# Side-chain swaps in a minibinder against a cupin

The target is a cupin from the Terrabacteria group.

Target sequence: MSEPRLTRRGDSTELSERALRAALSSEGLAPYAWGNPPGDAYPPHRHAFSKILVCVAGSIRIDLVDIGTSIDLAPGDRLDLPAGILHVASVGAEGVTCLEAHRNH

Starting minibinder sequence: RSRTLRVLVNGEERDGEVEVDDDEDHLFIFVRYLDSSGRSLQLLARVPEALLRAADTVTAMVNRRRIEFLDAAELLALR

The two are predicted to dock like this:
């Protein structure tokens, strides 16, 4: 089983949704956007596919329940989440906009 | 794996992009839709499979929104 990978924003990372989408598309991914206002959350769940999540605006906390790790994504941060990893998501105080893509391995 | 379905969000019709996953005796139902301002919102409902088999329509409360799925059999078919 692959491990989750957190990649923090680099100094040269352009934070526009367009630029972040282009970067994901250059990897051969098909990103789509979603967002939530403050106070929204996602219950514990897991996927049969690998998920790439990029924060575009605001923030979102991802709790990796079985691993016991909590990750806060800020604009430009990326989480590569392997299939089968149980996670909970909590939207930050400013809301969130994310790009998401899936990878079958 | 996703399909556009008609849903009601707080009583308003929306085109929802819907995906489902099994979770034991429940289904996880992911819905993306455009809100009144044109922003893409997402939510995740967790619904007992028995309820989906017993009813034509199913209602869930997710993130303080009332979500109505108008064809429960279609959700089961997406698995």
């Amino acid at each position: 089983m692959s491990e989750p990978r957190l990649t923090r924003r680099g100094d040269s990372t352009e934070l526009s949704e367009r630029a972040l989408r282009a970067a994901l598309s250059s990897e051969g991914l098909a990103p789509y956007a979603w967002g939530n206002p403050p106070g929204d959350a996602y219950p514990p769940h897991r996927h049969a596919f690998s998920k790439i999540l990029v924060c575009v605006a605001g923030s979102i906390r991802i709790d990796l329940v079985d691993i016991g790790t909590s990750i806060d994504l800020a604009p430009g941060d990326r989480l590569d989440l392997p299939a089968g990893i149980l996670h909970v998501a909590s939207v930050g105080a400013e809301g969130v906009t994310c790009l998401e893509a899936h990878r079958n391995h | 794996r996703s399909r556009t379905l008609r849903v009601l969000v707080n009583g308003e019709e929306r085109d929802g992009e819907v995906e489902v996953d099994d979770d034991e005796d429940h289904l996880f139902i992911f819905v993306r839709y455009l809100d009144s301002s044109g922003r893409s919102l997402q939510l995740l409902a967790r619904v007992p499979e028995a309820l989906l088999r017993a009813a034509d329509t199913v209602t869930a409360m997710v993130n303080r929104r009332r979500i109505e799925f108008l064809d429960a059999a279609e959700l089961l078919a997406l698995r």

Every structure here, and every gain, loss or tie in binding, is computed rather than measured.

## The central strands and the loop at binder position 63

The binder's R32, on strand 3, rests against the target's Y32 and W34. Is R32→V predicted to weaken binding?

Yes, severely, and the starting design remains the incumbent, the best so far. The variant has no reliable modelled placement on the target, so its contacts cannot be read. Valine may be too short to cover the two aromatic rings.

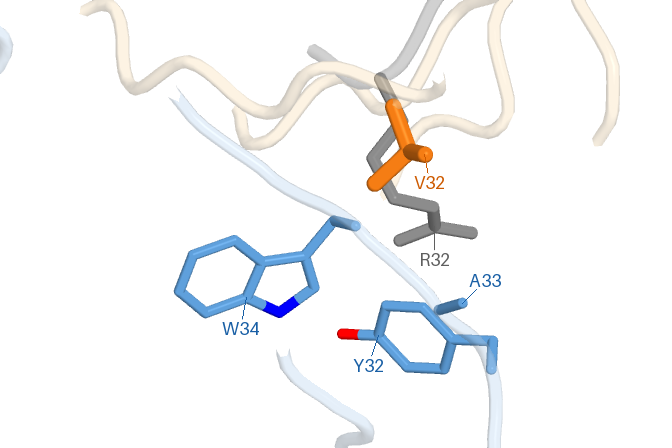
R32→V beside target Y32, A33 and W34, with the old side chain in gray, the new one in orange and target residues in blue. The close-ups each come from a single predicted structure, whose polar contacts are dashed; the text counts only contacts that most of the models share.

Binder F30, on strand 3, lies against target H45 and H47, while L41, on strand 4, only grazes target G35, N36 and P37. After F30→T/L41→H, how well is this binder expected to bind?

Far less well than before, by the prediction. T30 makes no lasting contact, and H41 stays as marginal as the leucine. Losing the ring that meets the target's histidines is a plausible cause, although this round does not separate the swaps.

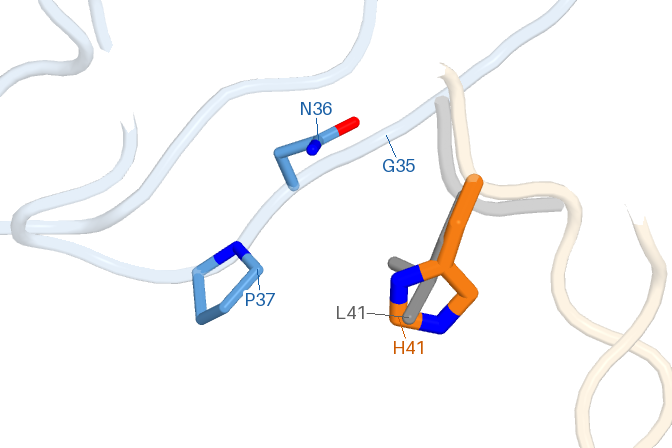
L41→H with target G35, N36 and P37.

N63, in a binder loop, touches target D40 and hydrogen-bonds to the backbone of target A41. What is the predicted verdict on N63→S: tighter, looser or the same?

Looser in the model. Serine still touches D40 but loses the hydrogen bond, probably because its shorter side chain cannot reach the backbone.

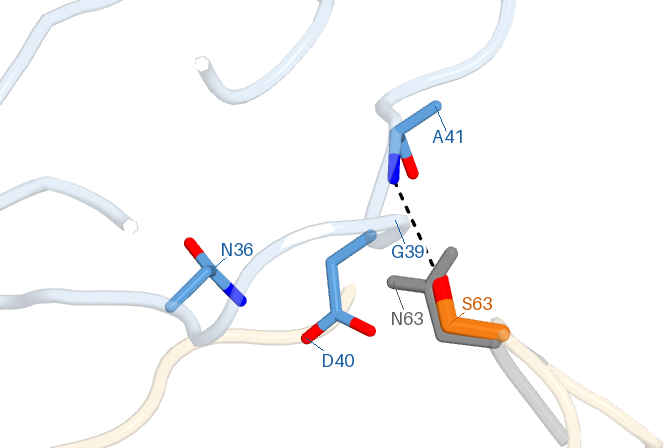
N63→S near target N36, G39, D40 and A41.

Binder Q42, on strand 4, sits against target W34 and Y42. Its backbone hydrogen-bonds to target G35, N36 and Y42, and its side chain to Y42 as well. Does Q42→M weaken the modelled binding?

Yes, it does. Methionine adds contact with target Y32, and binder L41 settles against target N36, but the side-chain bond to Y42 and the backbone pairing with G35 disappear. Extra nonpolar contact seems a poor trade for those hydrogen bonds.

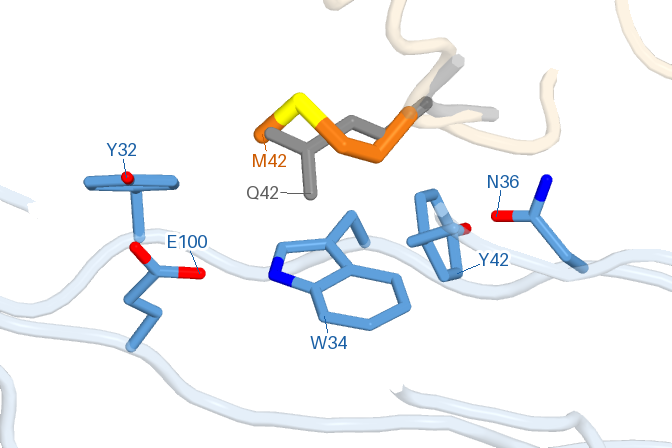
Q42→M among target Y32, W34, N36, Y42 and E100.

The incumbent's R32 spans target Y32 and W34. After R32→K, how well is the binder predicted to hold?

Much less well than before. Lysine touches only Y32, binder S40 loses its hydrogen bond to the backbone of target A33, and binder Q42 loses its side-chain bond to target Y42. Positive charge alone appears insufficient, and the side chain's fit against the rings may matter more.

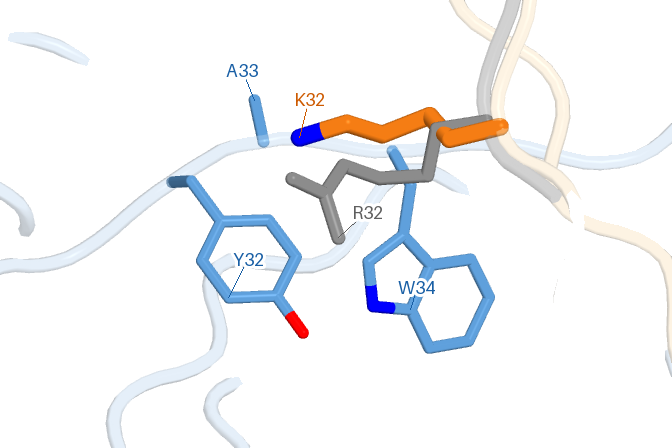
R32→K with target Y32, A33 and W34.

Binder N63 contacts target D40 and bonds to the backbone of target A41. Is binding computed to be tighter, looser or the same with N63→H?

Looser. Histidine keeps both interactions and even adds packing against A41, so the contacts do not explain the predicted loss.

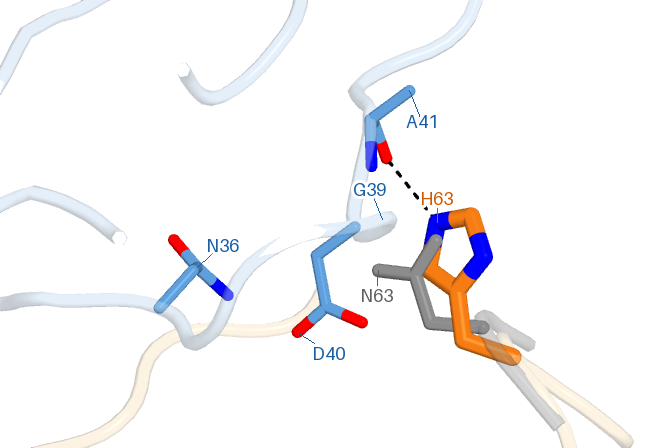
N63→H near target N36, G39, D40 and A41.

Binder F30 meets target H45 and H47, and binder N63 meets target D40 and A41. Is F30→L/N63→H expected to weaken binding?

Yes, by a wide margin. L30 leaves the histidines and merely brushes target Y42, H63 behaves as it does alone, and binder D21 gains a hydrogen bond to target H47. The drop is larger than with N63→H alone, which suggests that leucine cannot stand in for the aromatic ring at position 30.

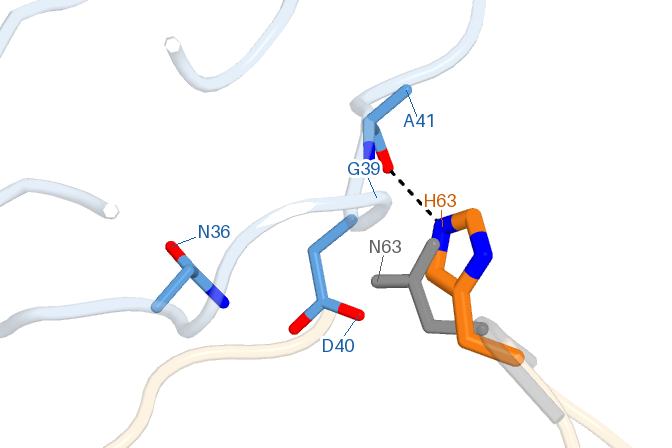
N63→H, one swap of the pair, with target N36, G39, D40 and A41.

## The target's H45–F49 stretch and the binder's strand 4

Binder D21, on strand 2, hardly reaches target R46 and H47. After D21→E, how well does the binder bind in the model?

Better than before, so D21→E is carried forward in a new incumbent. Glutamate hydrogen-bonds to target H47 and lies against both H47 and F49. The charge is unchanged, so the predicted gain probably comes from the extra methylene, which brings the side chain within reach of this loop.

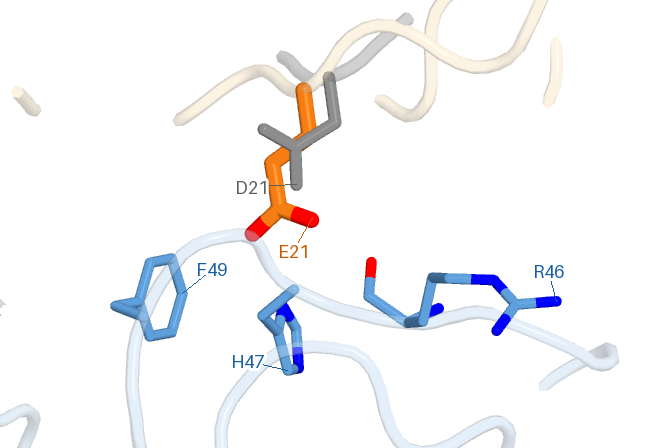
D21→E beside target R46, H47 and F49.

Binder E21 now engages target H47 and F49, while L41 skims target G35, N36 and P37. What is the computed verdict on E21→R/L41→F: tighter, looser or the same?

Much looser. R21 keeps F49 but loses H47, and F41 only grazes G35. Reversing the charge near target R46 could be unfavorable, as could the bulkier ring at position 41, but neither swap is tested alone.

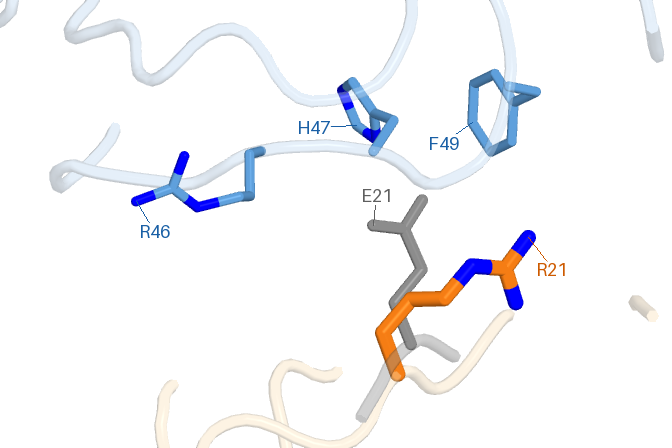
E21→R with target R46, H47 and F49.

Binder L41 has only glancing contact with the target, and R65, on strand 6, forms a salt bridge with target D40. Does L41→Y/R65→K weaken predicted binding?

Yes, greatly. K65 preserves the salt bridge, and Y41 presses against target N36 and P37. Next door, binder Q42 gains a hydrogen bond to target E100 but loses its backbone pairing with target G35, along with its packing and side-chain bond to target Y42. The tyrosine may push strand 4 out of position, though a contribution from the lysine cannot be excluded.

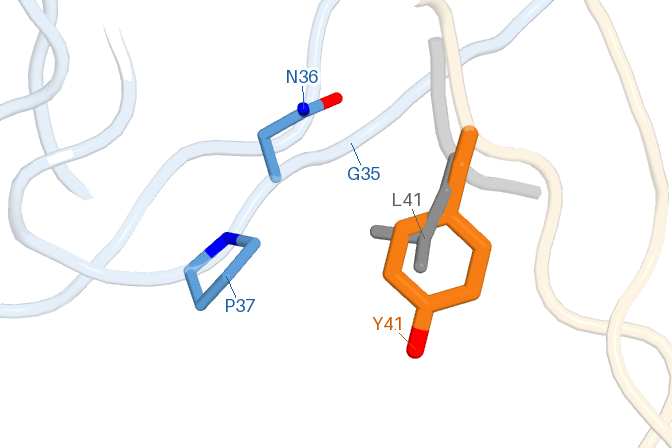
L41→Y beside target G35, N36 and P37.

Binder F28, on strand 3, leans on target H45, and L44, on strand 4, covers target Y42, P43 and H45. After F28→Y/L44→E, how well is the binder expected to bind?

Far less well than the incumbent, and the model finds no dependable bound arrangement. Both swaps make a nonpolar patch more polar. Burying a carboxylate or an added hydroxyl costs interactions with water, and either might be responsible.

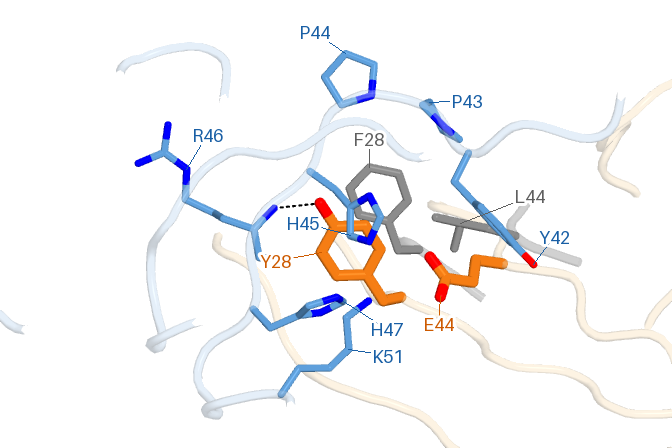
F28→Y/L44→E with target residues including Y42, P43, H45 and H47.

Binder E21 bonds to target H47 and rests on H47 and F49, while L41 sits at the fringe of target G35 to P37. Does E21→R/L41→Y come out tighter, looser or the same in the prediction?

Far looser. R21 retains a hydrogen bond to H47 and contact with F49 but no longer packs against H47, and Y41 lies against target N36 and P37. These modest changes do not explain so large a drop. Each swap has already appeared in another poorly performing pair, so both are suspect.

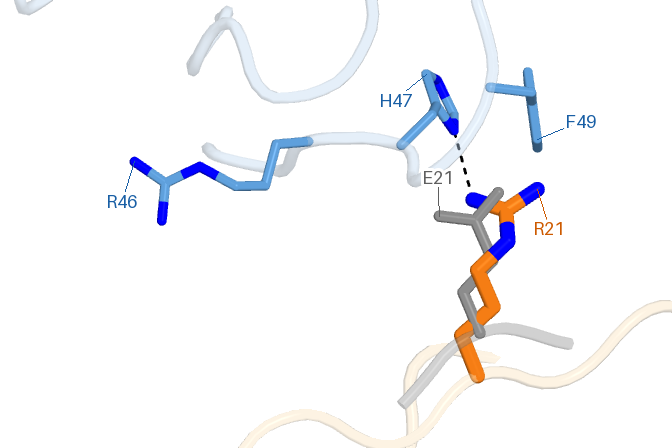
E21→R near target R46, H47 and F49.

## The strands facing target Y32 to H45

Binder Q42 touches target W34 and hydrogen-bonds to G35, N36 and Y42, while binder L44 lies over target Y42, P43 and H45. Is Q42→R/L44→D predicted to weaken binding?

Yes, sharply, and no trustworthy complex emerges. The pair puts charges where a neutral amide and a hydrophobic side chain meet the target's rings. That likely disrupts both hydrogen bonding and packing, but each swap's share is unknown.

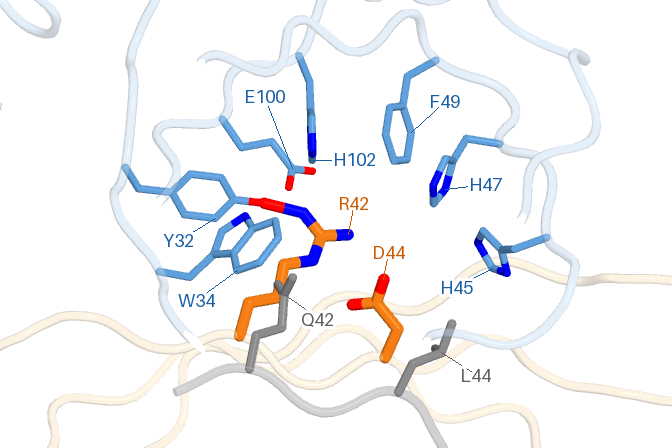
Q42→R/L44→D with target Y32, W34, H45, H47, F49, E100 and H102.

Binder S40, on strand 4, hydrogen-bonds to the backbones of target A33 and G35, and its neighbor L41 lightly touches target G35 to P37. After S40→P/L41→I, how well does the modelled binder bind?

Better than before, and both swaps join E21 in the incumbent. Proline gives up the bond to A33, nestles against target A33 and W34, and keeps the backbone pairing with G35. I41 remains peripheral. The new packing, proline's rigidity or isoleucine's preference for strands could each help, so the credit belongs to the pair.

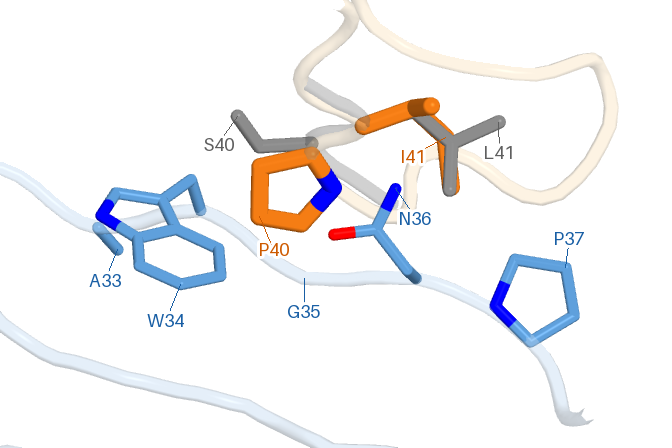
S40→P/L41→I along target A33, W34, G35, N36 and P37.

Binder Q42 still rests on target W34 and Y42 and bonds to target G35, N36 and Y42. What is the predicted verdict on Q42→N: tighter, looser or the same?

Looser. Asparagine makes the same set of contacts, although binder E21 slips off target F49. The local contacts offer no explanation, but a shorter amide may have to shift the binder slightly to reach the same partners.

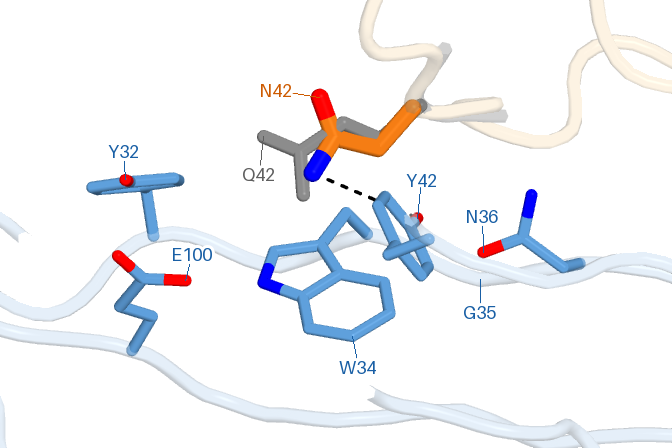
Q42→N among target residues including W34, G35, N36 and Y42.

In this incumbent, binder R32 rests only on target Y32. Does R32→I weaken the computed binding?

No, it looks about unchanged, and the incumbent keeps arginine. Isoleucine touches both Y32 and W34 on the target, suggesting that nonpolar contact can serve here without a charge. Valine and lysine were tried on the starting design, so this tolerance may reflect either isoleucine's shape or support from the swaps adopted since.

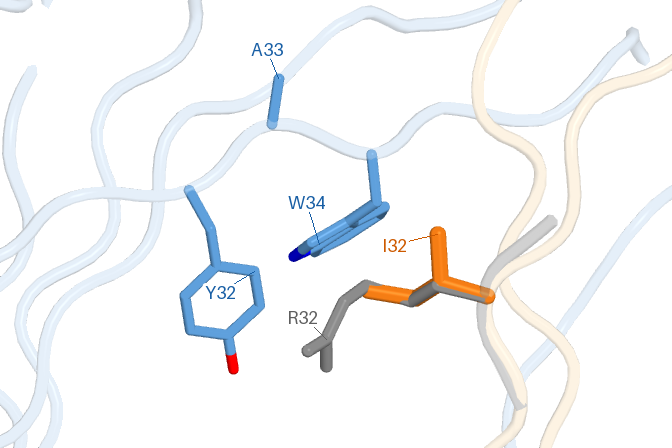
R32→I beside target Y32, A33 and W34.

Binder R65 forms a salt bridge with target D40. After R65→N, how well is the binder expected to bind?

Probably about as well as before, and the incumbent stands. N65 has no persistent contact with the target, so the salt bridge seems to add little, perhaps because water competes for both charges.

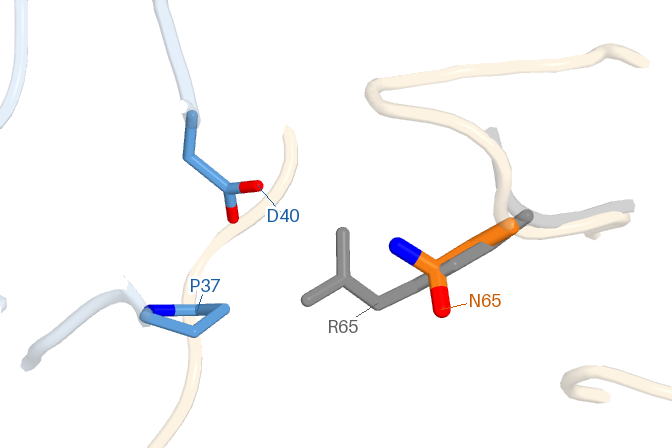
R65→N near target P37 and D40.

## The whole interface

The best design overall carries D21→E/S40→P/L41→I. It is predicted to bind far better than the starting design, and its interface is modelled with confidence.

Final sequence: RSRTLRVLVNGEERDGEVEVEDDEDHLFIFVRYLDSSGRPIQLLARVPEALLRAADTVTAMVNRRRIEFLDAAELLALR

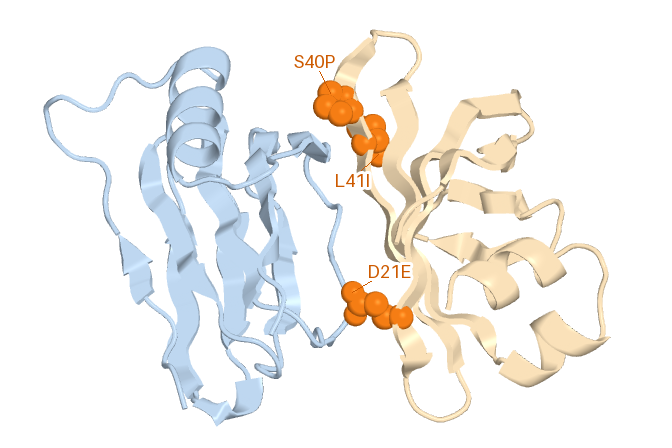
The final complex, with the target in pale blue, the binder in pale orange and the side chains that differ from the start as orange spheres.

What does this target want from a binder?

The predictions favor a strand 4 that pairs with the backbone of target G35. Glutamine suits binder position 42, where it combines hydrogen bonds with packing against target W34 and Y42, and neither methionine nor asparagine matches it. Proline at binder position 40 and isoleucine at 41 are favored together.

Along the target's loop from Y42 to F49, the favored binder keeps F28, F30 and L44 as a nonpolar patch and uses glutamate at 21 to reach target H47 and F49. Asparagine at binder position 63 does better than serine or histidine beside target D40 and A41. Binder position 32 appears to need a good fit against target Y32, supplied by arginine or, in the final design, about equally by isoleucine. The salt bridge from binder position 65 looks optional.

The predictions argue against valine or lysine at binder position 32, at least in the starting design, and against removing the ring at 30. They also disfavor designs with arginine at 21, an aromatic ring at 41 or an acid at 44, though those warnings rest only on paired swaps.